The target is a bacterial phosphohydrolase.

Target sequence: MKTPIKNNQQLPWYALWCIQAHGNQKYGRKPYSVHLAAVAKLAVRFGFTDELIIMVCWLHDVLEDCPNESVATLLAAGFPPEAVAAAYALKDEDGATRDEKKAKTLPKIAANRVAVIVKLCDRLANVIMSRRNNQKKYNQYQHEQVAFKAALYHANDLELQPMWQRLEQLLAA

Starting binder: MYYEYTDEDLKFIAAARIVEAQLAKEGFSPGNYTSEEFQIFKDKLKEYLEKNNIEIPERFKLLFQ

Backbone model:
């Protein structure tokens, strides 16, 4: 065990693990970890501080982007099965187009509340970034919003309403 | 890392890695299972666990729903 860092820059083990798993991958011109951290910060900002949720914010693209990782390797690394199930739910299904992939993936996400929370945070982070830096991607999210909401919105889950309201606001511009 | 896992948990995880390796020889990508491939993985894993008298630990049962 390394000596603990006493200031506020210490990251939890799962964040460090995910940073290493993504390696040199970029989000735009920045390390992918910048995106992962932004997703986790949005979760906290909207009141989702449960460690499982924060862990999945960091983990959410490992199965998509890290070809040496799998359900079994994530379990072996120490991720609890709830986190691994949510990460699997978040992984895209196969399809010829983005729309086809999403049509198959969104029902998986909808069945796992942790995955829904993390997906909303991920979408919010991507919309915020694209609104400033990538008009084509922003327009794509605007076009996707009706289907995205139809798949993931749960009228009975009042805790998620502030995130849905913020997402609608950002996409109305 | 392993501080939260019992011996039964570790046996299960080792079994899952073996089945992933077996399916990889058949052309499956362990990090990139479709829902259909994931169902095949789960079925094969249950088969392996049964043959080897390994029970699915309670904490991992959600992976099979």

All structures here are computed, and each change in binding reflects a model's assessment of the interface rather than a measurement.

The first candidate carries Y33L, which is predicted to help this binder considerably. In this binder loop, tyrosine and leucine alike only graze the target's Y88 and K91, so local contacts do not explain the gain. The smaller side chain may let the binder settle differently, since its R17 now meets target T73 and its L63 meets target L75 and V84. This candidate becomes the template, the design that later swaps are made on and compared with.

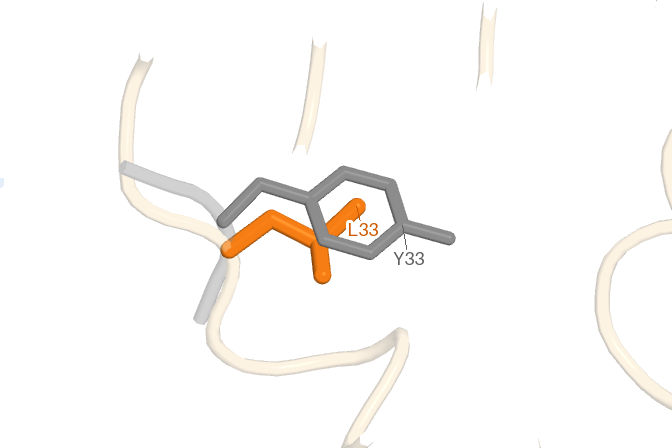
Y33L, with the old side chain gray and the new one orange; target residues, blue in close-ups, are too distant to appear here. These views use one predicted model apiece and draw its polar contacts as dashes; the text goes by what most predictions agree on, which may be fewer bonds.

Adding L63R to the binder should make binding much weaker. The leucine, in the binder's third helix, rests against target L75, P81, V84 and A85. With arginine the model cannot place the binder reliably, probably because this nonpolar patch has nothing to offer a charge.

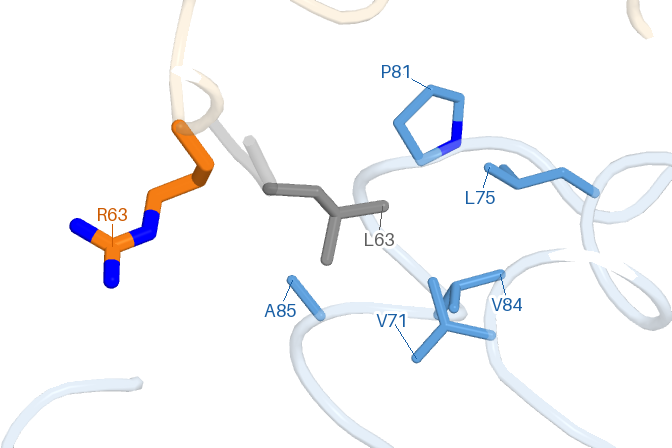
L63R overlaid on the template's pose, with target V71, L75, P81, V84 and A85.

The model says Y2L, Y5V and R59F together greatly weaken the interface. In the template, binder Y2 touches target W13, binder R59 lies against target P81, and binder Y5 hydrogen-bonds to the backbone of target L75 and F79. The candidate has no dependable pose, and the loss cannot be pinned on one swap.

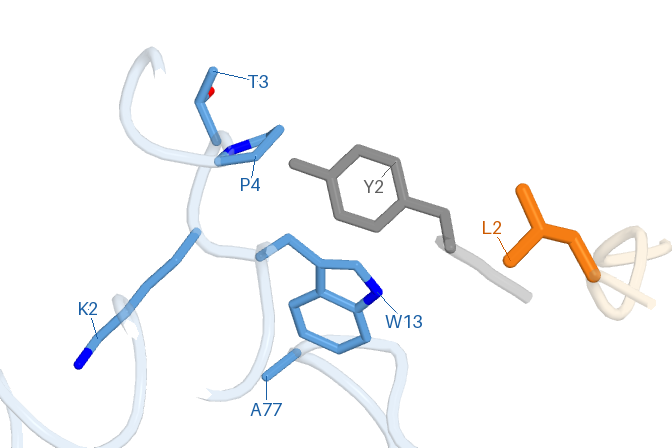
Y2L overlaid on the template's pose, near target K2, T3, P4, W13 and A77.

The predicted affinity of the Y5M candidate, set against the template, comes out ahead. Methionine gives up the loop tyrosine's hydrogen bonds to the target backbone and only brushes target L75, A76 and G78. Those bonds therefore seem dispensable, though the contacts do not explain the improvement. Y5M joins the template.

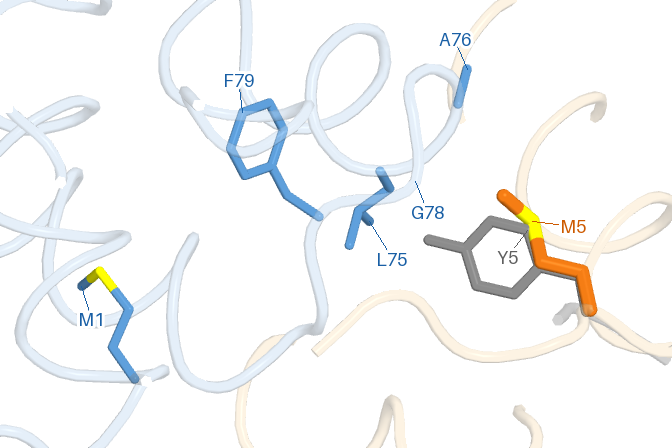
Y5M beside target M1, L75, A76, G78 and F79.

Following E20F, L33D and F38W, this binder is expected to hold the target far less tightly. In the template, binder E20 hydrogen-bonds to target S70 and the A72 backbone, the backbone of binder L33 bonds to target Y88, and binder F38 sits against target V71 and Y88. With all three changed, no trustworthy pose emerges to show which matters most.

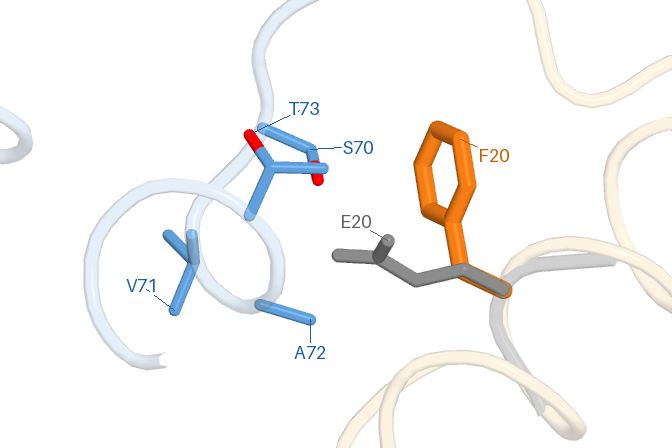
E20F overlaid on the template's pose, with target S70, V71, A72 and T73.

The candidate with Y2R, G31T and T34N shows essentially unchanged binding in the model. In the binder's loops, R2 and T31 turn glancing contacts into hydrogen bonds with the backbones of target A77 and P67, respectively, and N34 adds one to target D94. Binder E20, however, loses its hold on target A72, which may offset these gains. The swaps are not kept.

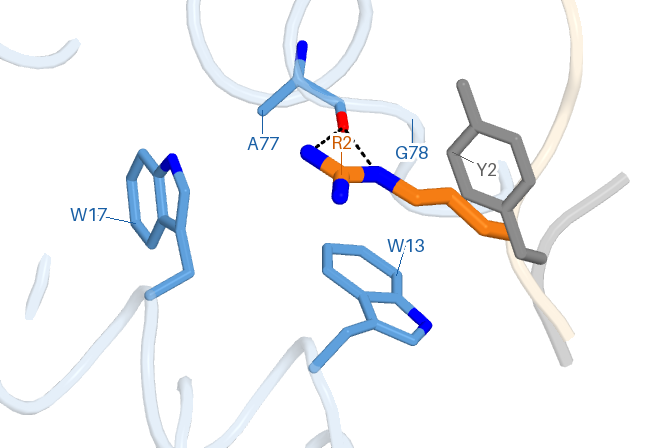
Y2R among target W13, W17, A77 and G78.

For this binder, R17F is predicted to hinder binding severely. Arginine, in the first helix, lies on target A72 and T73; phenylalanine keeps both and also reaches A76. Farther away, binder L63 parts from target V84 and A85, and binder F64 from target V71. The rigid ring may gain local packing at the expense of the overall fit.

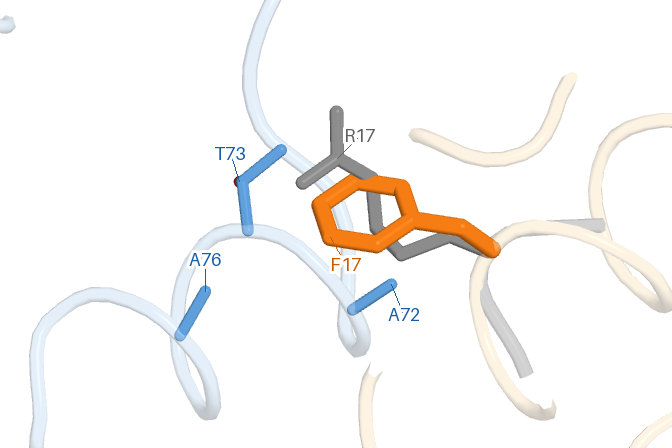
R17F facing target A72, T73 and A76.

Adding M1W, E20F and F38V should make binding far weaker. The binder adopts a different pose, with its previously unengaged first residue reaching target N24 and P67. Binder F20 trades glutamate's hydrogen bonds for nonpolar contact with target V71, A72 and L75, while binder residue 38 leaves target V71 and Y88 for P81. The new contacts apparently cannot replace the old arrangement.

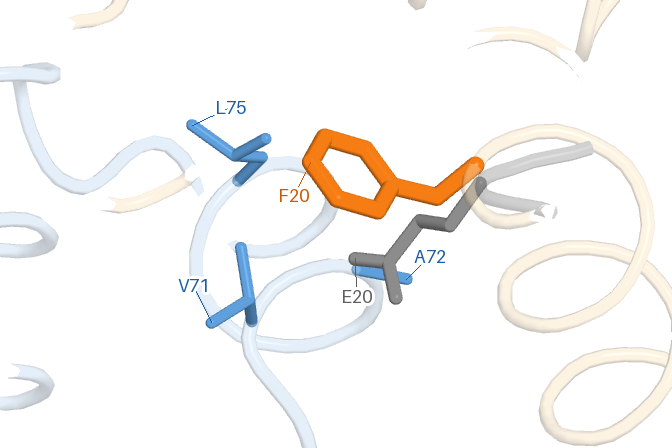
E20F with target V71, A72 and L75, the template overlaid on the candidate's pose.

According to the model, G31W, L33I and L63D sharply weaken the interface. Binder G31 only skims the target in the template, L33 bonds to target Y88 through its backbone, and the candidate cannot be placed with confidence. Aspartate at binder position 63 would bring a charge to the nonpolar patch, as arginine does, making it a plausible but unproven cause.

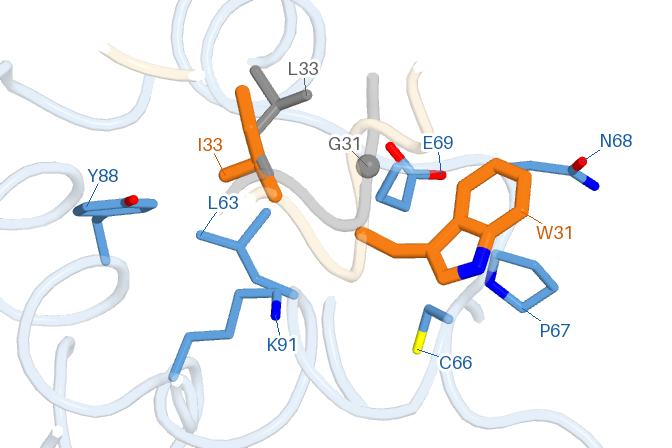
G31W and L33I overlaid on the template's pose, near target residues including P67, E69, Y88 and K91.

With E20F, P30E and F60Y, the computed affinity comes out far behind the template's. The pose changes, and binder F20 again lacks glutamate's hydrogen bonds. Binder residue 30 moves from the edge of target S70 to bond with Y88, while binder residue 60 leaves target L75 and P81 to bond with E69. Every candidate so far containing E20F fares badly, but none isolates it.

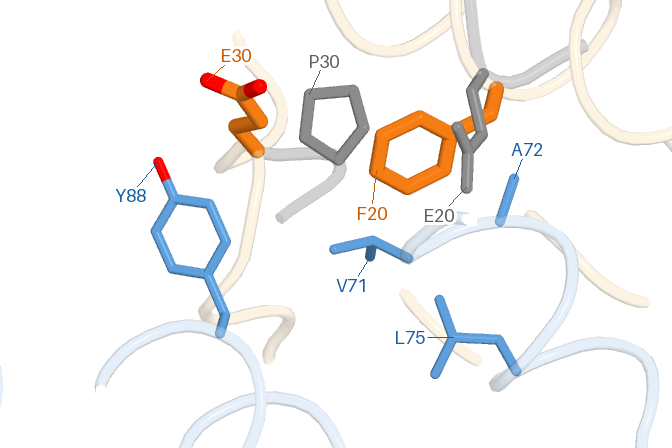
E20F and P30E with target V71, A72, L75 and Y88, the template overlaid on the candidate's pose.

After Y2I, R17Y and T34K, the binder is predicted to bind much less tightly. Its I2 makes no lasting contact, and its K34 forms a salt bridge with target D94 but also approaches the like charge of target K91. Binder Y17 reaches target A76, while binder F64 loses its packing and L33 its bond to target Y88. The resemblance to R17F suggests that a ring at position 17 contributes.

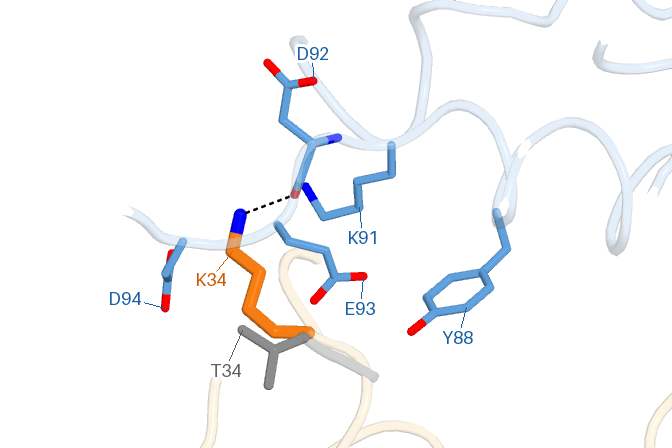
T34K beside target Y88, K91, D92, E93 and D94.

The I13M candidate shows much poorer predicted binding. Isoleucine, in the binder's first helix, nestles against target L75 and A76, whereas methionine leaves the pose uncertain. Both are hydrophobic, so the compact, branched shape probably matters here.

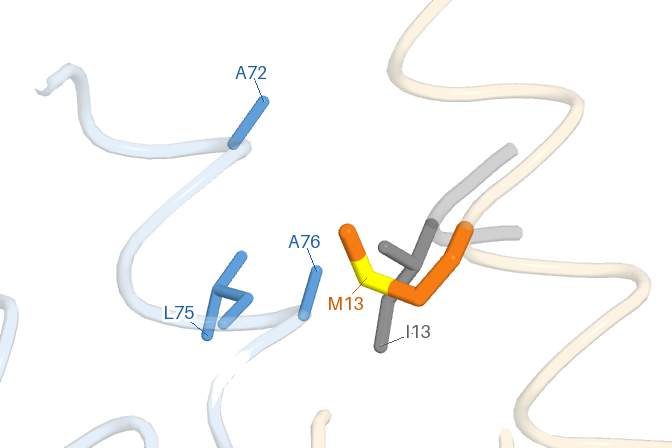
I13M next to target A72, L75 and A76.

For this binder, E20S is expected to hinder binding greatly. Glutamate reaches from the first helix to hydrogen-bond with target S70 and the A72 backbone; serine scarcely reaches A72. Binder R17 also loses its packing, and binder L33 its bond to target Y88. Polarity alone seems insufficient, and glutamate's length or charge may help seat the whole binder.

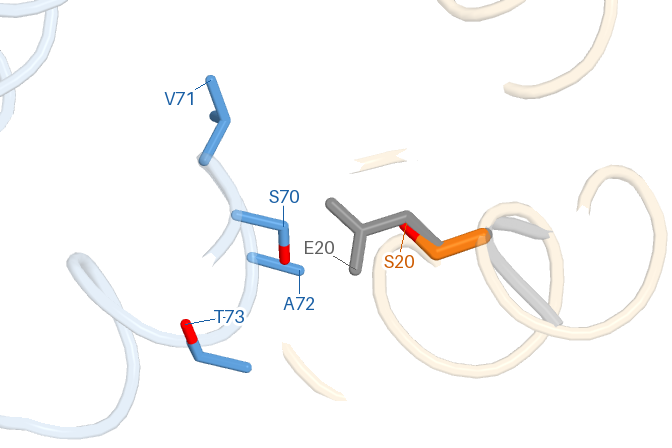
E20S opposite target S70, V71, A72 and T73.

Introducing F38Q should make binding much weaker. The phenylalanine, in the binder's second helix, presses against target V71 and Y88, and with glutamine the model finds no convincing placement. A flexible polar amide is probably a poor substitute for a ring against these side chains.

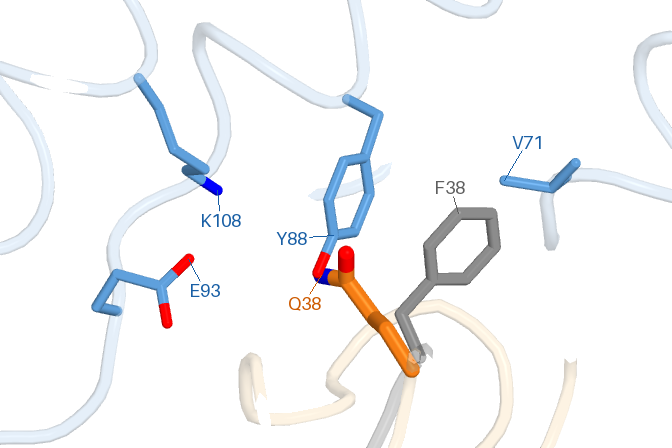
F38Q overlaid on the template's pose, with target V71, Y88, E93 and K108.

The model says G31S, N32D and S35I strengthen the interface. Binder S31 gains a hydrogen bond to the backbone of target P67, and binder D32 turns a hydrogen bond with target K91 into a salt bridge. In the binder's second helix, I35 loses serine's side-chain bond to target E93, but keeps its backbone bonds and leans on target E93 and K108. Elsewhere, binder E20 adds a bond to the target's V71 backbone, while binder R17 and L63 shed some packing. Any of the swaps could account for the gain, and all three enter the template.

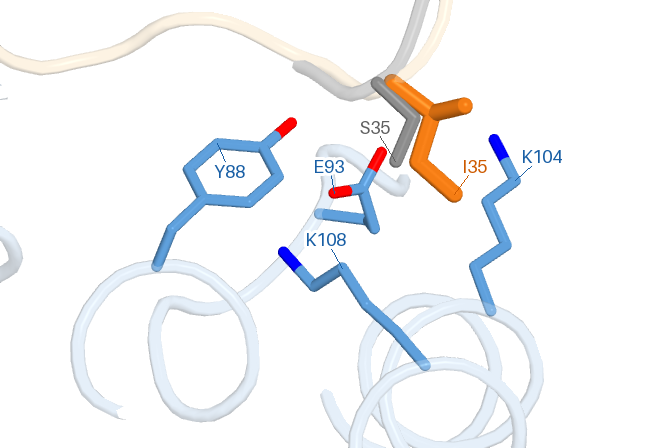
S35I among target Y88, E93, K104 and K108.

The modelled affinity of the candidate with S31Y, T34R and R59F falls far behind the template's. The swaps replace binder side chains that bond to target P67, rest on target D94 and lie against target P81, respectively. Bulkier loop residues may crowd the interface, but without a reliable pose the cause stays open.

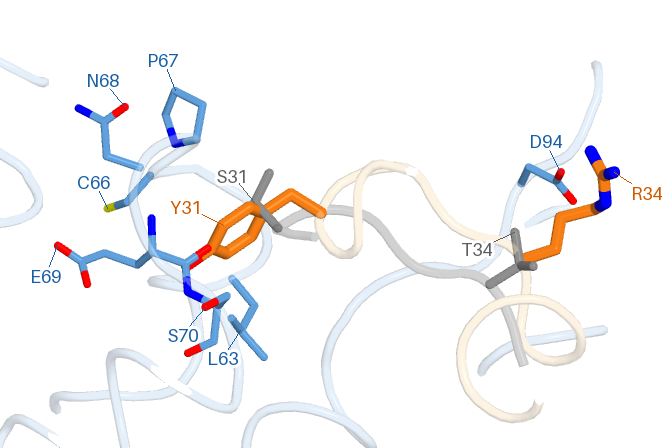
S31Y and T34R overlaid on the template's pose, near target residues including P67, E69, S70 and D94.

The best design carries Y5M, G31S, N32D, Y33L and S35I, and is predicted to bind far better than the starting binder, in a confidently modelled pose.

Final binder: MYYEMTDEDLKFIAAARIVEAQLAKEGFSPSDLTIEEFQIFKDKLKEYLEKNNIEIPERFKLLFQ

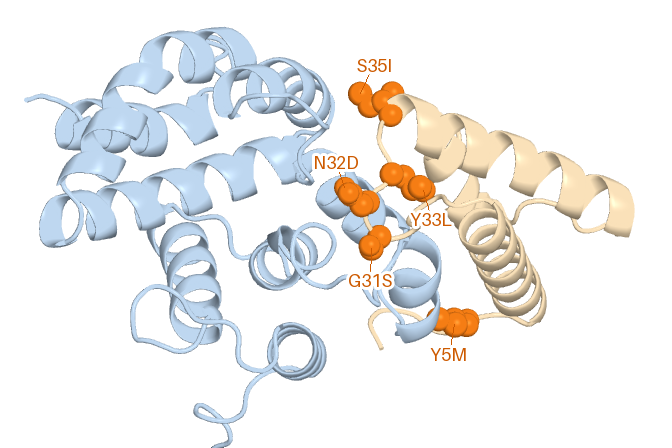
The final complex, with the target pale blue, the binder pale orange and the side chains that differ from the start as orange spheres.

The predictions favor a binder that covers the target's V71, L75, A76, P81 and Y88 with well-fitting hydrophobic side chains: branched isoleucine at binder position 13, phenylalanine at 38 and leucine at 63. Binder F60 shares this surface but is never tested alone. They also favor glutamate at binder position 20, bonding to target S70 and the adjoining backbone, and arginine at 17.

Along binder positions 31 to 35, leucine is preferred to tyrosine at 33. A small hydrogen-bonding residue at 31, an acid at 32 facing target K91 and isoleucine at 35 are favored as a set. At binder position 5, methionine does better than tyrosine despite making less contact. The changes to avoid in the binder, by these predictions, are a charge at 63, a polar residue at 38, an aromatic ring at 17, methionine at 13 and loss of the glutamate at 20.